Designing a minibinder for ferredoxin:thioredoxin reductase

The target was ferredoxin:thioredoxin reductase from the Asgard group, or possibly one domain of it.

Target sequence: MKEKTAEDVSKYVKQVADKRGWILHPNDDGTLDMLVDGLKDYYNRVGYFNCPCRDSYEDMKFDRDIMCPCDYAQPDIDEFGRCYCALFLDPDFDFKVEIEMIPERRPEEKW

Starting binder sequence: QLKQLRKALRHKLEFILKFLKVVKKQRKKKSSKSESASHNFLAVIAQQMIYQFIKRLRKLLKIQ

A model of the two together, with the target as the first chain:
């Protein structure tokens, strides 16, 4: 009903991270700001939070598994230290190691 | 349906372009100093989004 601001979205993702035992991207390069903006714009247009880095059908019936926090976040964090868009990280993430693309865990039939 | 999906792809493209603009801006800021390209979440995330976008486009073309 009410549009969400970047501050509203920042509070939401912080609550998610705290509840799940994750940390947010440290935003040393502006990544967190961009992801928050993507979540906000999507929410204000579509009406729910969705992964900012995946393609959406903009229909909750097809996007349920990639609503943020997505079904794949915990397994990706367990295996690679971060979720697909890097919004959420393992608390022990090693920022000294060069990051690489991670594979898409979402089943291909849902793309 | 198809019309809604095209709109969703357009919005995603706009977001990807915003990411790339920030990547370009950061490289411009760092171009006056020797800088390794080894540490860059923005660039890697952009690559992941572009990969997803291209895969979606290929799927749509196959349907037609």
């Amino acid at each position: 009903m009410k549009e969400k601001t970047a501050e509203d979205v920042s509070k939401y993702v912080k609550q998610v991270a705290d509840k799940r035992g994750w940390i947010l991207h440290p935003n040393d390069d502006g990544t967190l700001d961009m992801l928050v903006d993507g979540l906000k714009d999507y929410y204000n247009r579509v009406g729910y939070f969705n992964c900012p880095c995946r393609d959406s059908y903009e229909d909750m019936k097809f996007d349920r598994d990639i609503m943020c926090p997505c079904d794949y976040a915990q397994p990706d964090i367990d295996e690679f230290g971060r979720c697909y868009c890097a919004l959420f990280l393992d608390p022990d993430f090693d920022f000294k190691v060069e990051i690489e693309m991670i594979p898409e865990r979402r089943p291909e039939e849902k793309w | 349906q198809l019309k809604q999906l095209r709109k969703a792809l357009r919005h995603k493209l706009e977001f990807i372009l915003k990411f790339l603009k920030v990547v370009k801006k950061q490289r411009k800021k760092k171009s006056s100093k020797s800088e390794s390209a080894s540490h860059n979440f923005l660039a890697v995330i952009a690559q992941q989004m572009i990969y997803q976008f291209i895969k979606r486009l290929r799927k749509l073309l196959k349907i037609q």

Nothing was measured in the laboratory: every structure and every effect on binding was a computed prediction.

1. The first variant of the binder was Phe15Leu + Ser38Phe. Phe15 had rested against the target's Met34, Gly38 and Pro52, while Ser38 had no lasting partner. The predicted effect was that binding became neither stronger nor weaker, and the starting design remained the baseline. Leu15 reached only Gly38 and Phe38 stayed unengaged, so a smaller hydrophobic residue at 15 appeared tolerable.

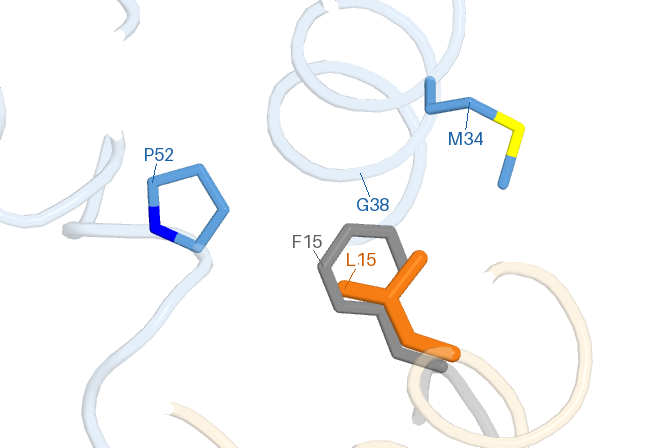
Phe15Leu beside the target's Met34, Gly38 and Pro52, with the old side chain gray, the new one orange and target residues blue. These views use one predicted model apiece and draw its polar contacts as dashes; a bond that most other predictions lack is treated as absent in the text.

2. Leu42Ile + Phe53Leu altered the binder's second helix, where Leu42 had met the target's Asp29 and Thr31, and Phe53 had grazed its Asp55. The swaps seemed to leave predicted affinity intact and were not kept. Both new residues retained the old contacts, as might be expected of conservative hydrophobic replacements.

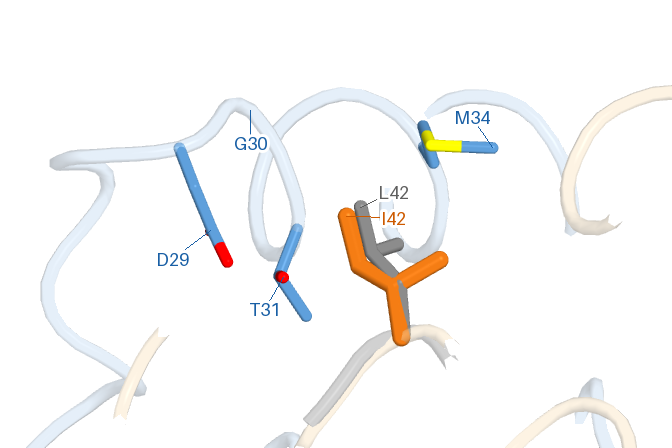
Leu42Ile near the target's Asp29, Thr31 and Met34.

3. Phe15Ile + Phe41Leu + Arg56Gln changed the Phe15 contact and two others. Phe41 had occupied a target pocket formed by His25, Arg82, Ala86, Phe93, Phe95 and Ile99, and Arg56 had lain along the target's Asp55 and Tyr57. Predicted binding decreased, and the baseline stood. Ile15 made no steady contact, Leu41 lost Phe95 and a backbone hydrogen bond to Asp29, and Gln56 lost Tyr57. Any of these losses could have contributed.

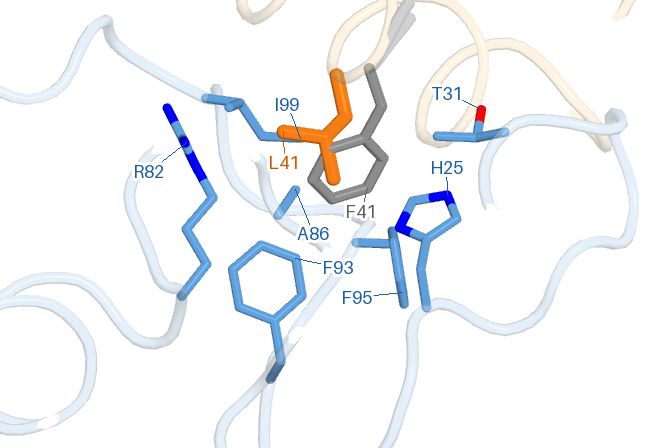
Phe41Leu among the target's His25, Arg82, Ala86, Phe93, Phe95 and Ile99.

4. Gln26Met + Leu42Val replaced two neighbors of the target's Asp29: Gln26 had hydrogen-bonded to its backbone, and Leu42 had touched it and Thr31. The model suggested that this variant might well bind just as before, and it was set aside. Met26 leaned against Asp29, and Val42 exchanged Thr31 for Met34. The hydrogen bond was apparently dispensable.

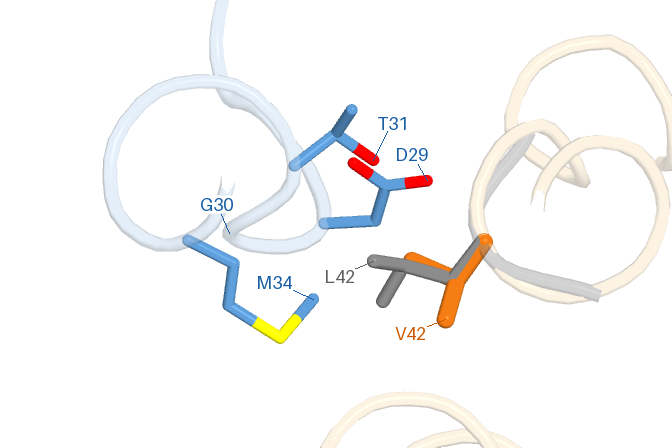
Leu42Val near the target's Asp29, Thr31 and Met34.

5. Phe15Leu + Phe53His + Lys55Asp revisited the residues beside the target's Gly38 and Asp55, and reversed the charge of Lys55, which had lain against the target's Trp111. Computed affinity held steady, so the baseline did not change. Leu15 kept Gly38 and Pro52, and His53 hydrogen-bonded to the target's Asp55. The binder's new aspartate still touched Trp111, suggesting that this contact needed no positive charge.

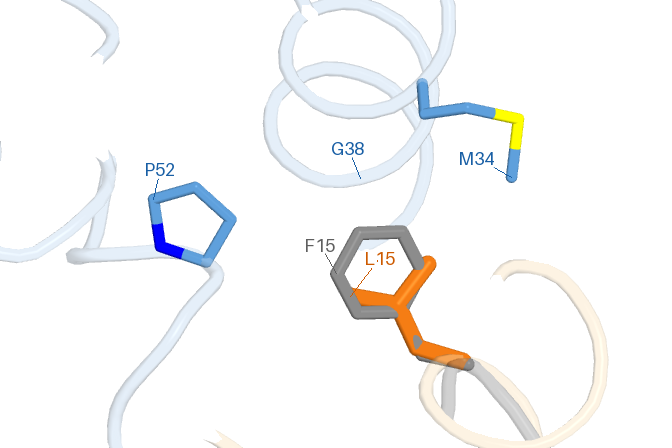
Phe15Leu beside the target's Met34, Gly38 and Pro52.

6. In Leu42Ile + Val44Asn + Lys55Ala, the outgoing Leu42 had touched the target's Asp29 and Thr31, Val44 its Ile99, Glu100 and Met101, and Lys55 its Trp111. The expected result was binding of much the same strength, and the variant was dropped. Ile42 kept Asp29 and Ala55 kept Trp111. Asn44 lost Met101 but hydrogen-bonded to Arg82 and the Glu100 backbone, perhaps an even trade of nonpolar for polar contact.

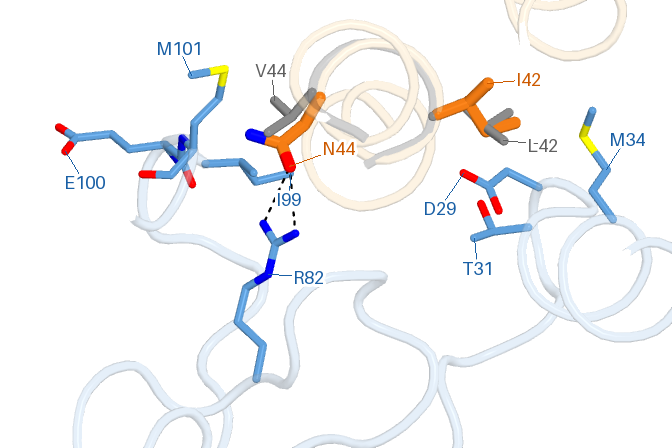
Val44Asn and Leu42Ile with the target's Asp29, Thr31, Arg82, Ile99, Glu100 and Met101.

7. Ala37Phe + Lys59Arg changed an unengaged loop residue and a lysine that had hydrogen-bonded to the backbone of the target's Trp111. Affinity seemed unaffected in the prediction, and neither swap was retained. Phe37 reached the target's Phe95 and bonded through its backbone to Asp28, while Arg59 added a bond to the Glu108 backbone. The binder's His39 lost its bond to Asp28, possibly offsetting these additions.

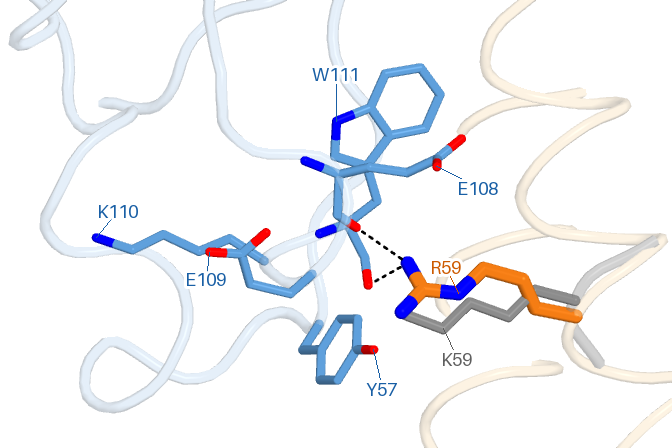
Lys59Arg near the target's Tyr57, Glu108 and Trp111.

8. Val22Ala + Ile63Met shortened a residue that had touched the target's Met34 and replaced one with no steady partner. Predicted binding increased, and this variant became the baseline. Ala22 still met Met34, and Met63 remained free. Elsewhere, hydrogen bonds formed to the target's Asp55 and Ser56, while bonds to Asp28, Asp29 and Asp41 lapsed. Alanine and methionine both suit helices, but the contacts did not explain the gain.

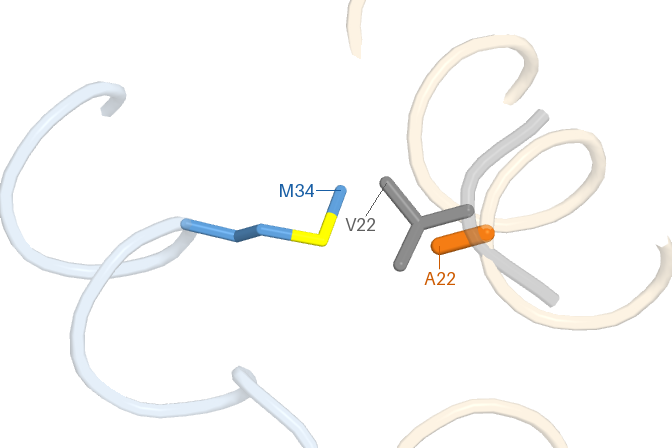
Val22Ala beside the target's Met34.

9. The next variant was Gln1Glu + Met49Gly + Lys59Arg. Gln1 had been free, Met49 had covered the target's Cys53, and Lys59 had bonded to its Tyr57 and Trp111. The binder was now expected to hold the target less avidly, and the swaps were discarded. Glu1 stayed free, Gly49 scarcely reached Cys53, and Arg59 traded its hydrogen bonds for one to the Glu108 backbone. Since Arg59 had been tolerated earlier, the likelier cause was glycine, which removes packing and tends to destabilize helices.

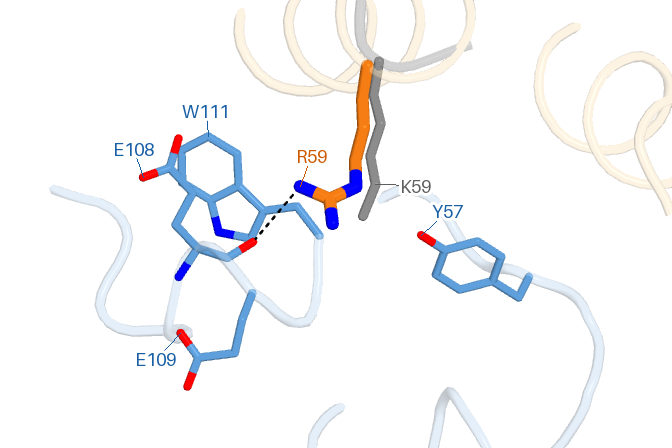
Lys59Arg with the target's Tyr57, Glu108 and Trp111.

10. Leu42Gln + Met49Arg put polar side chains where leucine had met the target's Asp29 and Thr31, and methionine its Cys53. Modelled affinity fell, leaving the baseline in place. Gln42 hydrogen-bonded to both of its neighbors, and Arg49 kept Cys53 while forming a salt bridge with the target's Asp55. These bonds may not have repaid the cost of stripping water from polar groups. The binder's first helix also lost contact with the target's Tyr57 and Glu58.

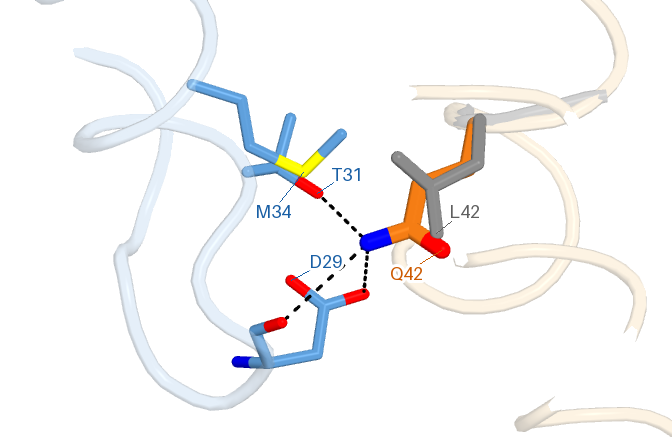
Leu42Gln near the target's Asp29, Thr31 and Met34.

11. Phe15Tyr + Asn40Thr + Phe41Trp enlarged the ring beside the target's Met34, Gly38 and Pro52 and the ring in its Phe93 pocket, and replaced an asparagine that had brushed its Ile99. The predicted effect was stronger binding, and all three swaps entered the baseline. Tyr15 kept Gly38 and Pro52 and hydrogen-bonded to the Met34 backbone. Trp41 added Thr31 and Arg82 to the existing pocket contacts, while Thr40 stayed marginal. A fuller pocket and the new bond were both plausible causes, though neither was tested alone.

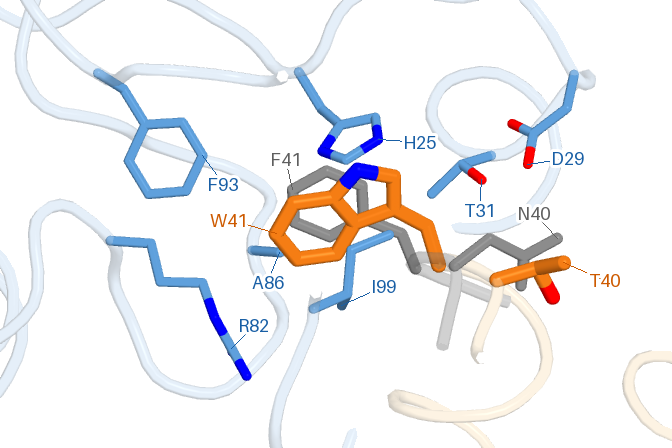
Phe41Trp and Asn40Thr with the target's His25, Thr31, Arg82, Ala86, Phe93 and Ile99.

12. Ile45Met + Gln47Asn + Lys55Arg replaced residues that had touched the target's Cys85, Met101 and Trp111, respectively. Computed affinity appeared unchanged, and the baseline was retained. Met45 also reached Ala86 and Arg55 formed a salt bridge with Glu104, but the shorter Asn47 nearly lost Met101. Gains and losses may have cancelled.

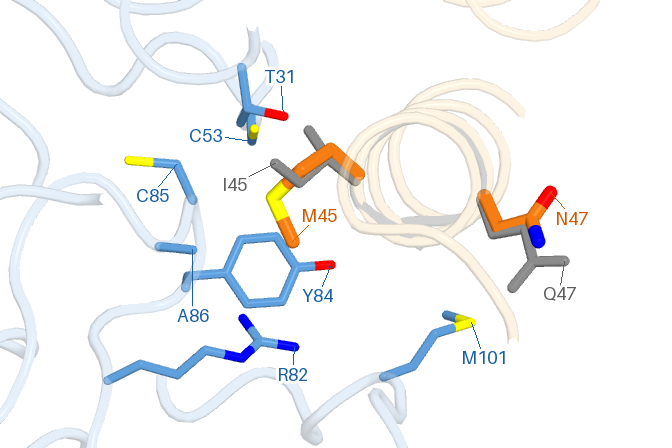
Ile45Met and Gln47Asn with the target's Tyr84, Cys85, Ala86 and Met101.

13. Phe19Trp + Lys33Thr enlarged a ring that had rested on the target's Met34 and replaced a lysine outside the interface. No change in binding was predicted, and the variant went no further. Trp19 extended to the target's Leu35, and Thr33 found no partner. Phenylalanine probably covered enough of this surface already.

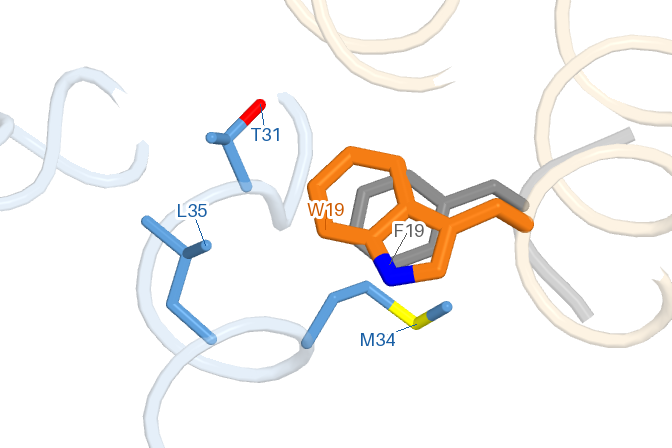
Phe19Trp near the target's Thr31, Met34 and Leu35.

14. In Phe53His + Lys55Leu, the outgoing Phe53 had bonded through its backbone to the target's Asp55, and Lys55 had touched Trp111. By prediction, the variant might well bind as avidly as the baseline, which stood. His53 added a side-chain hydrogen bond to Asp55, and Leu55 kept Trp111. Both positions again looked permissive, perhaps because they remained partly exposed to water.

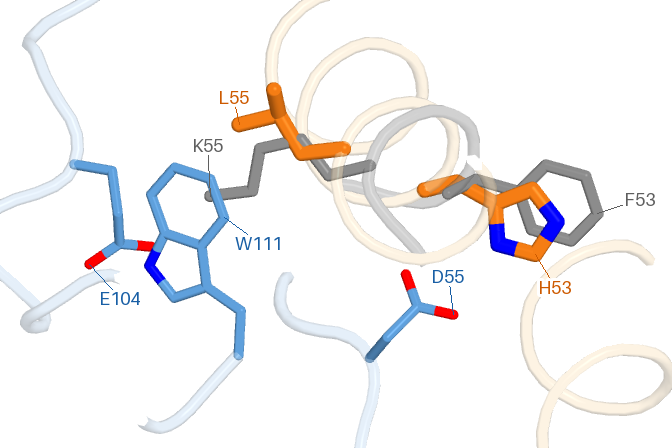
Phe53His and Lys55Leu with the target's Asp55, Glu104 and Trp111.

15. Lys12Phe + Ser32Leu introduced two hydrophobic residues. Lys12 had hydrogen-bonded to the backbone of the target's Pro52 and Arg54 and touched its Asp55; Ser32 had been unengaged. Modelled affinity rose, and the variant became the baseline. Phe12 lay across Cys53, Arg54 and Asp55, and the binder's Arg56 gained a salt bridge with that aspartate. Covering this loop with a ring may have been worth more than the lysine's bonds, although Leu32, still without contacts, could have helped by favoring the helix.

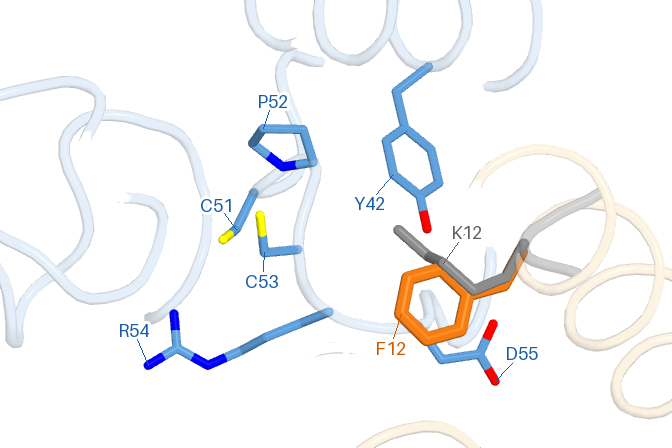
Lys12Phe beside the target's Pro52, Cys53, Arg54 and Asp55.

16. Leu9Asn + Trp41Ile + Gln52Asp came next. Leu9 had grazed the target's Asp55, Trp41 had filled the pocket, and Gln52 had touched Arg54 and hydrogen-bonded to Tyr84 and Glu104. The computed outcome was weaker binding, and the swaps were rejected. Asn9 bonded to Asp55, but Ile41 lost Phe93 and Phe95. Asp52 kept the Tyr84 bond while placing a negative charge beside Glu104. Both an underfilled pocket and charge repulsion could have mattered.

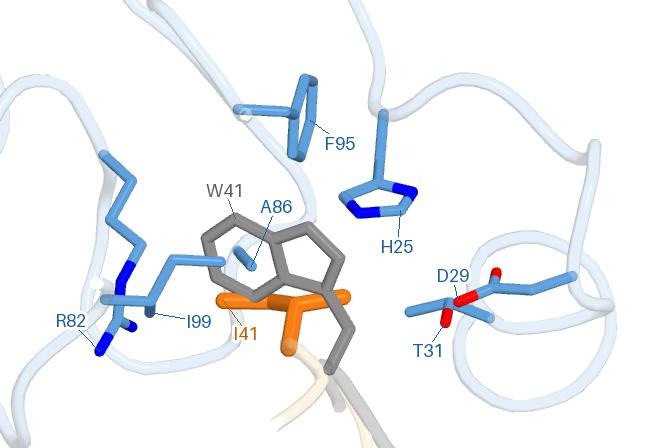
Trp41Ile among the target's His25, Arg82, Ala86, Phe95 and Ile99.

17. Phe19Leu + Arg56Val shrank the residue on the target's Met34 and removed an arginine that had lain against Tyr57 and paired with Asp55, close to the like-charged Arg106. Predicted affinity seemed to diminish, so the baseline stayed. Leu19 kept Met34. Val56 touched Asp55 and Trp111 but lost Tyr57 and the salt bridge, which perhaps outweighed any relief from repulsion.

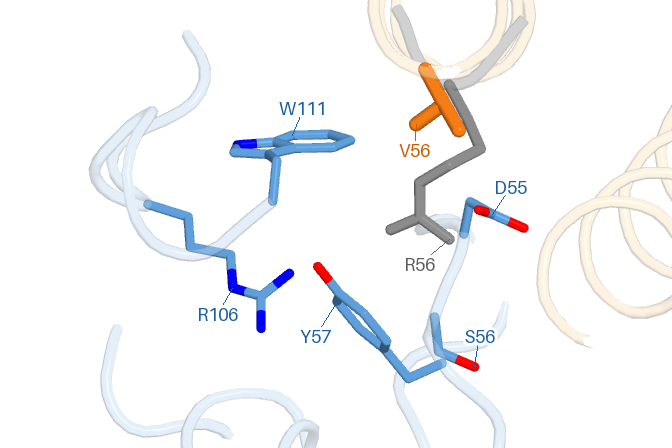
Arg56Val near the target's Asp55, Tyr57, Arg106 and Trp111.

18. Leu9Ala + Trp41Ile shortened the residue that had brushed the target's Asp55 and the one in its pocket. The computed change in binding was a decrease, and the baseline was kept. Ala9 made no steady contact, and Ile41 again missed Phe93 and Phe95. With Gln52 intact this time, the pocket was the leading suspect, although Leu9 had been replaced in both Ile41 variants.

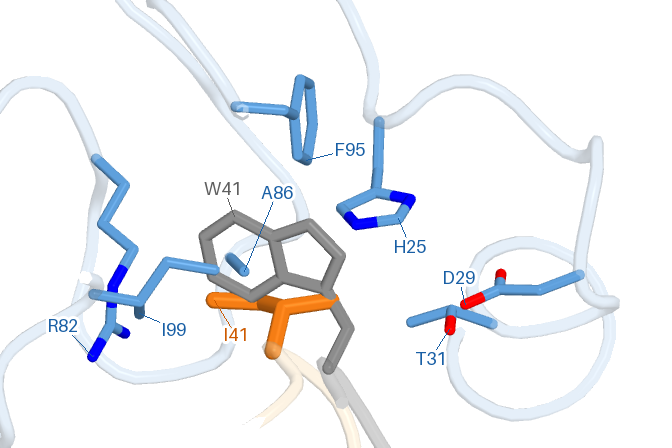
Trp41Ile with the target's His25, Thr31, Arg82, Ala86, Phe95 and Ile99.

The best design was variant 15, carrying Lys12Phe + Phe15Tyr + Val22Ala + Ser32Leu + Asn40Thr + Phe41Trp + Ile63Met. It was predicted to bind far better than the starting design, and its modelled interface was confident.

Final binder sequence: QLKQLRKALRHFLEYILKFLKAVKKQRKKKSLKSESASHTWLAVIAQQMIYQFIKRLRKLLKMQ

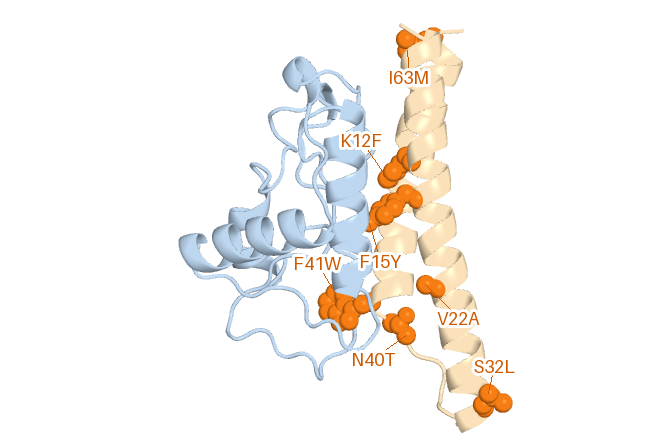
The final complex, with the target pale blue, the binder pale orange and side chains that differ from the start as orange spheres.

The predictions favored aromatic residues at three binder positions: tryptophan at 41, reaching the target's Phe93 and Phe95; tyrosine at 15, bonding to the Met34 backbone; and phenylalanine at 12, covering Cys53 to Asp55. Each arrived with other swaps, so its own share remained uncertain. They also favored keeping nonpolar residues at 42 and 49, glutamine at 52 beside the target's Tyr84 and Glu104, and arginine at 56 beside its Asp55 and Tyr57. The binder's Lys18, paired with the target's Asp37 and Asp41, and Gln48, bonded to its Arg82, Tyr84 and Ile102, supplied polar contacts but were never varied.

Binder positions 53 and 55 accepted varied side chains, and extra hydrogen bonds alone did not reliably improve predicted binding. The variants that fared worse suggested avoiding an aliphatic residue at 41, glycine at 49, polar residues at 42 and 49 together, an acid at 52, and a shorter, uncharged side chain at 56.